Engineer: The target is a lipoprotein from Limosilactobacillus: MIIIAGCQNRQSVKVAYQNANQVQTALNQNKQLNGKYVKIKVTSVVTNDNYGYVMKSNDDDQQLRFVSKEKPKVKSGQTVTLKISSVEGNLGTYIIRYRNLTIN

The starting nanobody, numbered sequentially along its chain, is: QVQLQQSGGGLVQAGGSLRLSCAASGRTVFINILGWFRQAPGKEREFVGGINFSGSKTTYADSVRGRFTISRDDAKATVYLQMNSLKPEDTAVYYCATKQGTGSSYSESSLSIWGQGTQVTVSS

This is the structural model for those sequences.
Amino acid sequence: MIIIAGCQNRQSVKVAYQNANQVQTALNQNKQLNGKYVKIKVTSVVTNDNYGYVMKSNDDDQQLRFVSKEKPKVKSGQTVTLKISSVEGNLGTYIIRYRNLTIN
Amino acid sequence: QVQLQQSGGGLVQAGGSLRLSCAASGRTVFINILGWFRQAPGKEREFVGGINFSGSKTTYADSVRGRFTISRDDAKATVYLQMNSLKPEDTAVYYCATKQGTGSSYSESSLSIWGQGTQVTVSS
């Protein structure tokens, strides 16, 4: 069996949560999500003076805010995979920092 | 753990206005509701109003409806109680209270995190 060296643009990662609803449910159950890969569908990207860029997922999901200082290379409607770096709560929202953003 | 820090109390003449603040600080995990309560001397503590952060749905006790308004500032993790058309019978120590996690009940037994209280005195 020949292993192809240098295939670096596709890493098979174990995705712990397959959509934003699963992420929200896990967080509402006080589960620790740091370091886990999750898949979300991005419905919009907006700016916020405190957080920089905010990716939102699900039309009715007012609880999750995926934030970054740098503009994510994503358009509305795309599904992304990302690794959660940290989660903090606020008034009715989870502020989620992440890395390793990839378009699916 | 979530801590609630209150501010904005004081003395005001009847008919005046005052805004109370309740800031969530420390390790804010997630809170879905916040209630305002008040306790006048010699009386039981009573519910004033509350906010469910999902959709910013507010509710008020009949005695304050139309005069008091609850609002939020997410950047400061702060909830406000705007009190207008104040009456001497609004004189009380005001408290904000919440619980971690999901929930929609403003009962005192379900709310485990309480602010320190702030005095509001309305003179005639």

Analyst: All structures and outcomes here are computed, with none measured by experiment.

Engineer: With valine 29 to alanine in CDR1, is the nanobody predicted to bind less or more avidly than the starting design?

Analyst: Less avidly. Val29 only grazes the target's Gly89 and Asn90, yet the alanine design has no reliable docked position. Such light contacts don't explain the loss, and the starting design remains the current lead.

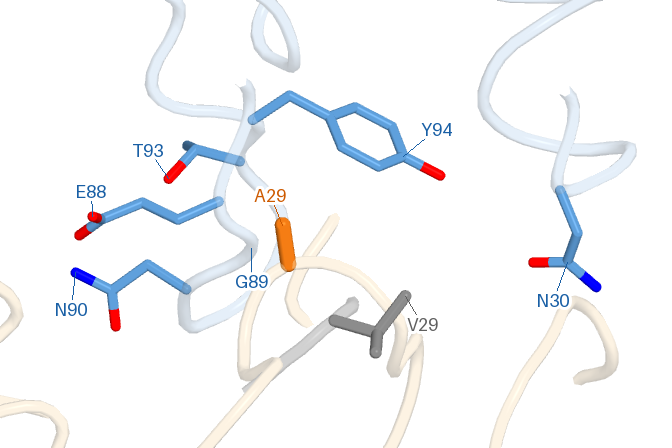
Valine 29 to alanine, overlaid on the starting pose near target Gly89 and Asn90, with the old side chain gray, the new one orange and target residues blue. In every panel, a dashed line is a polar contact in that particular model; the discussion ignores those that don't recur across predictions.

Engineer: Compare phenylalanine 53 to tyrosine, in CDR2, with the current lead. Which is predicted to bind more tightly?

Analyst: The current lead. Phe53 rests against the target's Leu91, while the tyrosine design finds no dependable pose. An added hydroxyl may be unwelcome at this greasy contact.

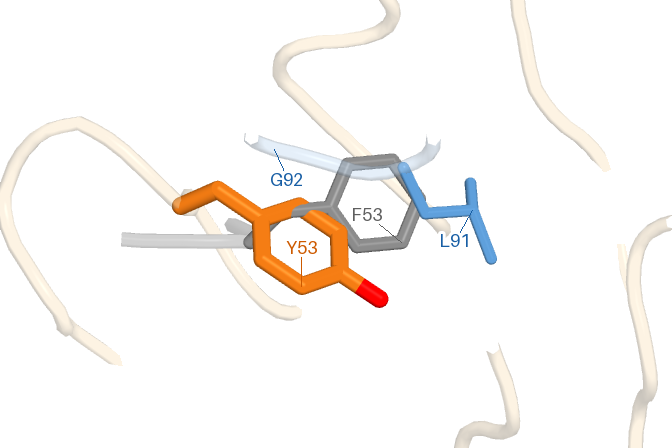
Phenylalanine 53 to tyrosine, with target Leu91 and Gly92.

Engineer: If I introduce phenylalanine 53 to tryptophan, does predicted binding go down?

Analyst: Yes, it drops. The model can no longer place the nanobody with confidence. Tryptophan is largely hydrophobic, but its double ring may be too bulky beside the target's Leu91.

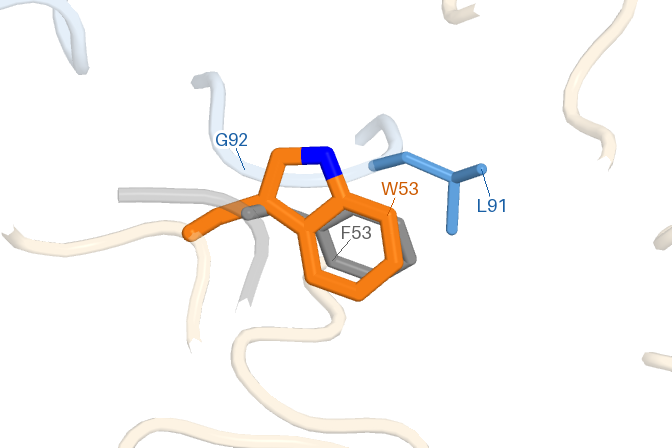
Phenylalanine 53 to tryptophan, with target Leu91 and Gly92.

Engineer: Up, down or flat: what does phenylalanine 30 to tyrosine, in CDR1, do to predicted binding?

Analyst: Roughly flat, so Phe30 stays. It lies against the target's Gln63, Gly92, Thr93 and Tyr94, and tyrosine keeps all but Gln63. The shared ring apparently does similar work in both.

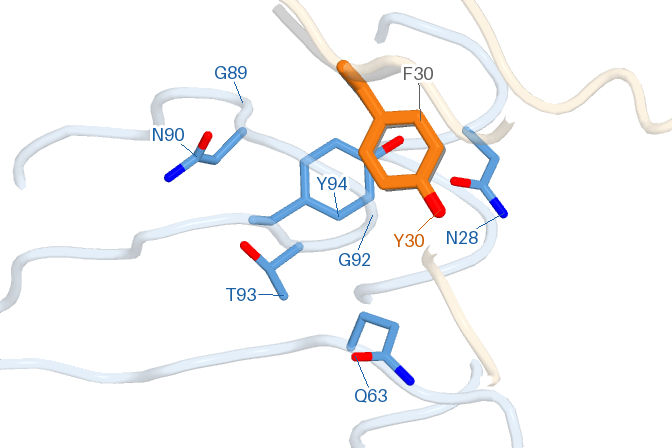
Phenylalanine 30 to tyrosine, with target residues including Gln63, Gly92, Thr93 and Tyr94.

Engineer: Does phenylalanine 53 to valine make a weaker or stronger predicted partner?

Analyst: Much weaker, it appears. No credible pose remains. Valine is nonpolar but short and branched near the backbone, so it probably cannot reach the target's Leu91 as the ring does.

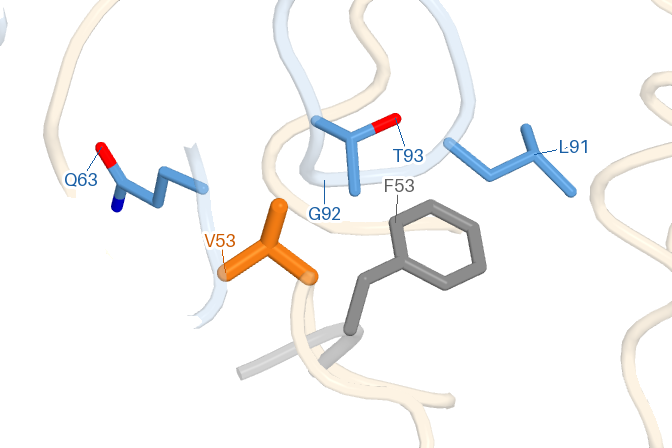
Phenylalanine 53 to valine, overlaid on the earlier pose near target Leu91 and Gly92.

Engineer: With glycine 55 to arginine in CDR2, is predicted binding less or more avid?

Analyst: More avid, and this design becomes the current lead. Neither glycine nor arginine touches the target consistently in this pose, so contacts don't account for the gain. Replacing glycine might steady the loop, but that is conjecture.

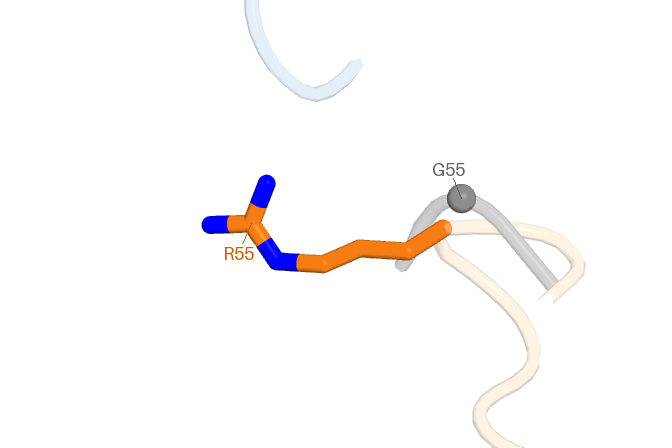
Glycine 55 to arginine, with no target residue near enough to draw.

Engineer: Which should bind more tightly, isoleucine 31 to arginine in CDR1 or the current lead?

Analyst: The current lead, by a wide predicted margin. Ile31 leans on the target's Leu91 and forms a backbone-to-backbone hydrogen bond with Gly92. With arginine, the docking becomes uncertain. A long, charged side chain likely suits that hydrophobic contact poorly and may dislodge the backbone pairing too.

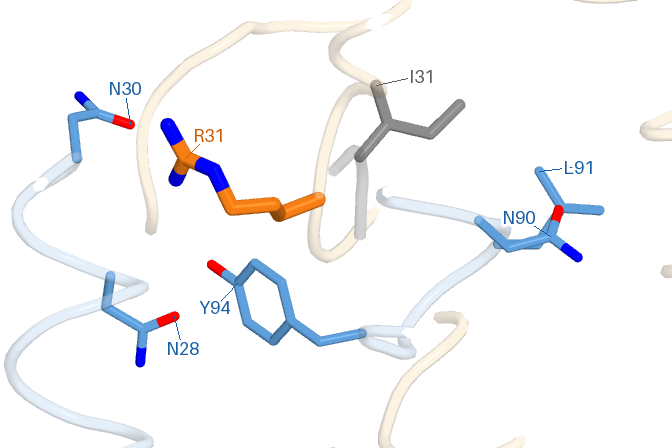
Isoleucine 31 to arginine, overlaid on the earlier pose near target Asn90, Leu91 and Tyr94.

Engineer: If I introduce asparagine 32 to isoleucine, also in CDR1, does predicted binding fall?

Analyst: Yes, it falls, so Asn32 stays. Both side chains merely brush the target's Gly92. Isoleucine finds nothing new to pack against in this pose, though the contacts leave the decline unexplained.

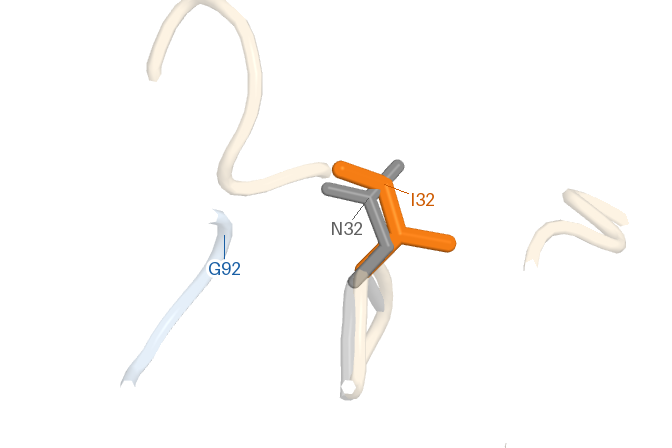
Asparagine 32 to isoleucine, with target Gly92.

Engineer: Take phenylalanine 30 to proline, phenylalanine 53 to isoleucine and serine 54 to asparagine together. Is the prediction up, down or flat?

Analyst: Far down. The design has no trustworthy pose. It gives up the ring lying across the target's Gln63 and Gly92 to Tyr94, and the ring on Leu91. It also replaces Ser54, which only skims the target's Asp61, Gln63 and Gly92. Losing both rings is a plausible cause, but no single mutation can be blamed.

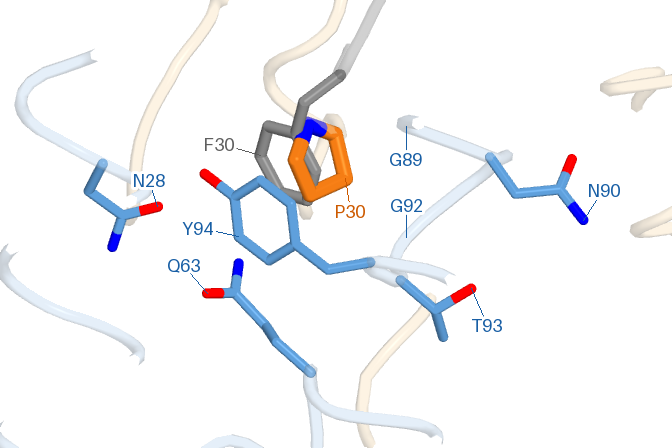
Phenylalanine 30 to proline, one of the three mutations, with target residues including Gln63, Gly92 and Tyr94.

Engineer: Now combine valine 29 to alanine, phenylalanine 30 to threonine and, in CDR3, threonine 102 to serine. Is that a weaker or stronger predicted partner?

Analyst: Much stronger, it appears, and it becomes the current lead. The nanobody shifts its pose. Where Val29 just grazed the target's Gly89, Ala29 nestles against Gly89, Asn90 and Tyr94, and its backbone hydrogen-bonds to Gln63 and to the backbone of Gly92. Residue 30 leaves the patch around the target's Tyr94 for Asn28, while residue 102 trades Asn28 for a hydrogen bond to the target's Asp61.

Elsewhere, the nanobody's Arg27 meets the target's Asn30, and its Thr28 hydrogen-bonds to Asn90 and Leu91. Framework Arg72 loses its bond to the Leu91 backbone. Smaller side chains may let CDR1 settle closer, but the credit belongs to the combination, since Ala29 alone was predicted to weaken the starting design.

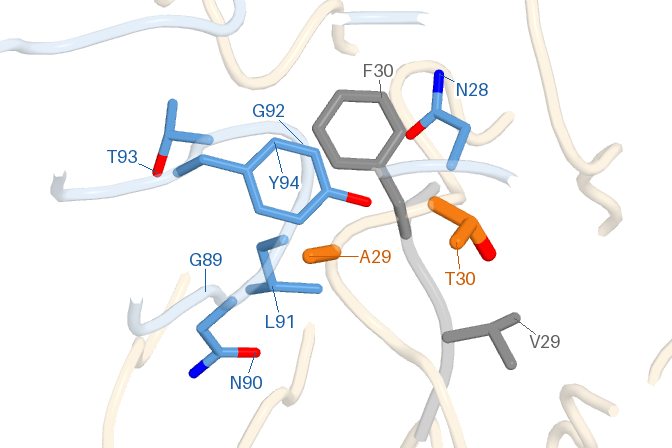
Valine 29 to alanine and phenylalanine 30 to threonine, with the old binder overlaid on the new pose near target Asn28, Asn90, Gly92 and Tyr94.

Engineer: On this lead, does asparagine 32 to isoleucine give less or more avid predicted binding?

Analyst: More avid, so Ile32 joins the current lead. In this pose Asn32 hydrogen-bonds to the backbone of the target's Asp61 and touches Gly92, whereas isoleucine packs against Asp61 and Gln63.

CDR1 adjusts too. The nanobody's Thr28 exchanges its bonds to Asn90 and Leu91 for a backbone pairing with Gly92, and Ala29 leaves Gly89 and pairs with the Asn90 backbone. Arg72 regains its bond to Leu91. The mutation that hurt earlier probably helps now because the shifted pose gives it a surface to cover.

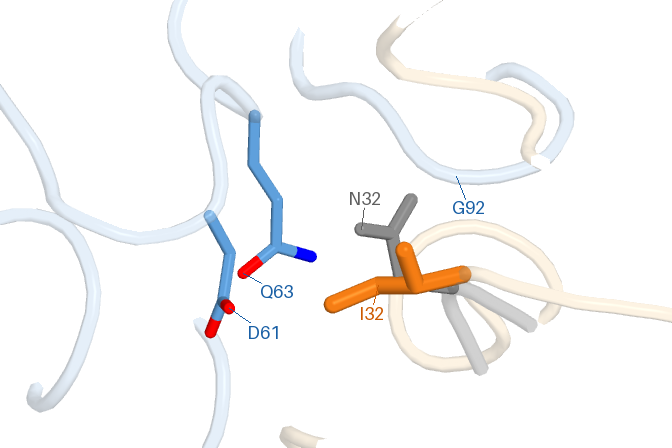
Asparagine 32 to isoleucine, with target Asp61, Gln63 and Gly92.

Engineer: Compare serine 102 to glutamate with the current lead. Which is expected to bind more tightly?

Analyst: The current lead. Ser102 hydrogen-bonds to the target's Asp61, while glutamate bonds to Gln24 instead. Like charges probably push it away from the aspartate, and the new bond apparently doesn't compensate.

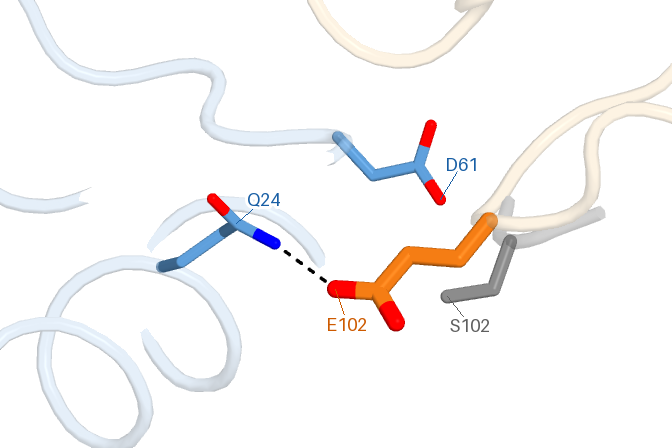
Serine 102 to glutamate, with target Gln24 and Asp61.

Engineer: If I introduce phenylalanine 53 to leucine, does predicted binding go down?

Analyst: No, it holds about steady, and Phe53 stays. The ring now touches the target's Leu91 and Gly92. Leucine keeps only Leu91, and neighboring Ser54 loses its packing with the target's Gln62. A nonpolar side chain with enough reach seems sufficient, although the tyrosine, tryptophan and valine designs came before the pose shifted.

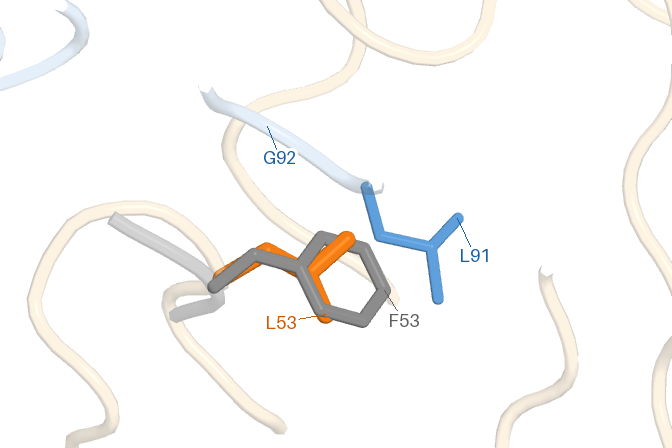
Phenylalanine 53 to leucine, with target Leu91 and Gly92.

Engineer: Up, down or flat in the predictions for glycine 103 to phenylalanine, in CDR3?

Analyst: Essentially flat, so Gly103 stays. Glycine has no consistent contact, and the ring only just reaches the target's Asp61. It presumably buries too little surface to matter.

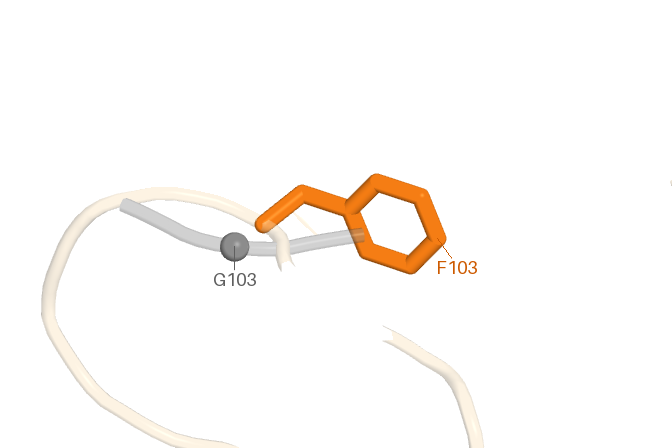
Glycine 103 to phenylalanine, with no target residue near enough to draw.

Engineer: Does serine 54 to arginine, in CDR2, make a weaker or stronger predicted partner?

Analyst: Weaker, it appears, so serine is kept. Ser54 hydrogen-bonds to the backbone of the target's Asp61, touches Gln62 and bonds through its own backbone to Arg65. Arginine keeps Gln62 and reaches Gln63 and the Gly92 backbone, but forfeits both original bonds.

The nanobody's Ile31 also loses its pairing with Gly92, and Ile32 comes away from Asp61 and Gln63. New contacts from Thr28 to the target's Asn90 and from Ala29 to Thr93 evidently don't make up for that. The long side chain seems to intrude where CDR1 sits.

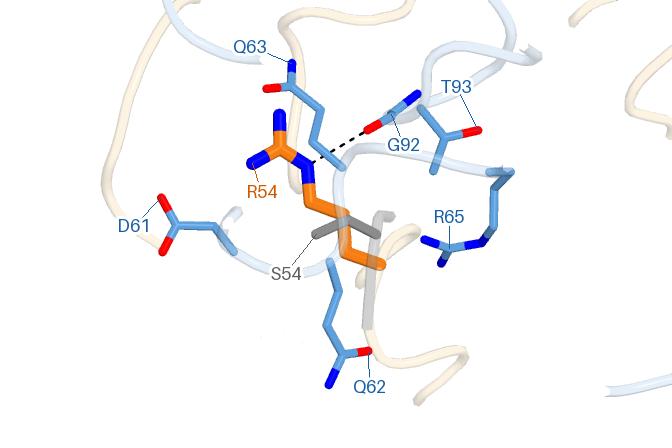
Serine 54 to arginine, with target residues including Asp61, Gln63, Arg65 and Gly92.

Engineer: With isoleucine 32 to leucine, is predicted binding less or more avid?

Analyst: About equally avid, so Ile32 stays. Both isomers lie against the target's Asp61 and Gln63, although with leucine the nanobody's Arg55 loses its packing with Gln62. In this pose, nonpolar bulk seems to matter more than where the side chain branches.

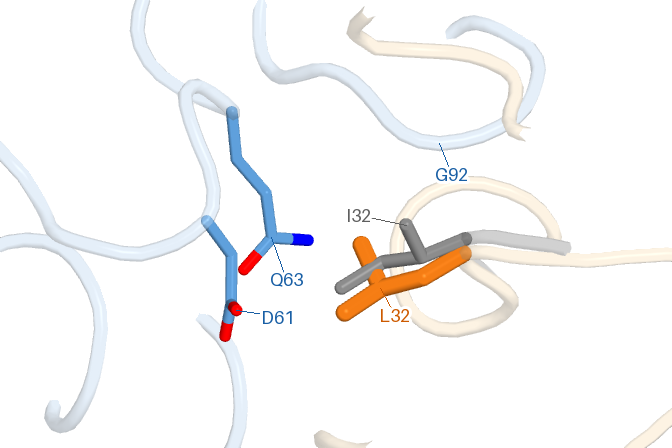
Isoleucine 32 to leucine, with target Asp61, Gln63 and Gly92.

Engineer: Which design is best overall?

Analyst: The one carrying Ala29, Thr30, Ile32, Arg55 and Ser102. It has a confidently modelled interface and is predicted to bind far better than the start: QVQLQQSGGGLVQAGGSLRLSCAASGRTATIIILGWFRQAPGKEREFVGGINFSRSKTTYADSVRGRFTISRDDAKATVYLQMNSLKPEDTAVYYCATKQGSGSSYSESSLSIWGQGTQVTVSS

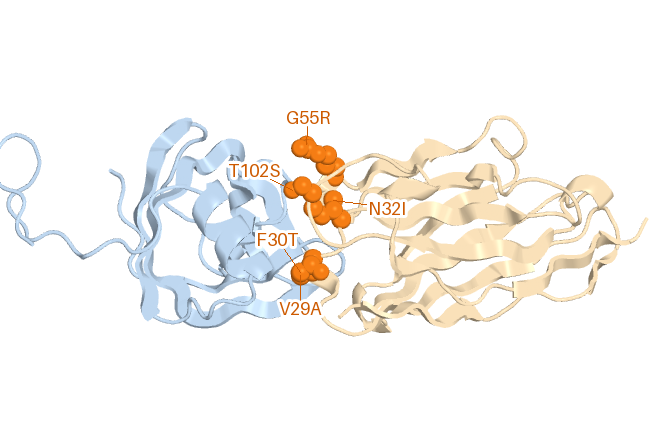
The whole final complex, with the target pale blue, the nanobody pale orange and side chains that differ from the start as orange spheres.

Engineer: What does this target want from a binder?

Analyst: The predictions favor a CDR1 lying close along the target's Asn90 to Tyr94, with the backbones of Thr28, Ala29 and Ile31 hydrogen-bonded to Asn90 or Gly92. Small residues at 29 and 30 are favored as a set with Ser102. The nanobody's Arg27 bonds to the backbone of the target's Leu27 and Asn28, while framework Arg72 and Asp74 meet Leu91 and Asn90, respectively.

Against the target's Leu91, position 53 suits phenylalanine or, in the final pose, leucine. At the Asp60 to Gln63 loop, that pose favors isoleucine or leucine at 32 and small hydrogen-bonding serines at 54 and 102. Arg55 ends up bonded to the Asp60 backbone and touching Gln62.

The predictions disfavor arginine at 31 or 54 and glutamate at 102, along with tyrosine, tryptophan or valine at 53 in the starting pose. They also caution against judging a mutation outside its context, as Ala29 and Ile32 each lose in one setting and belong to the best design in another.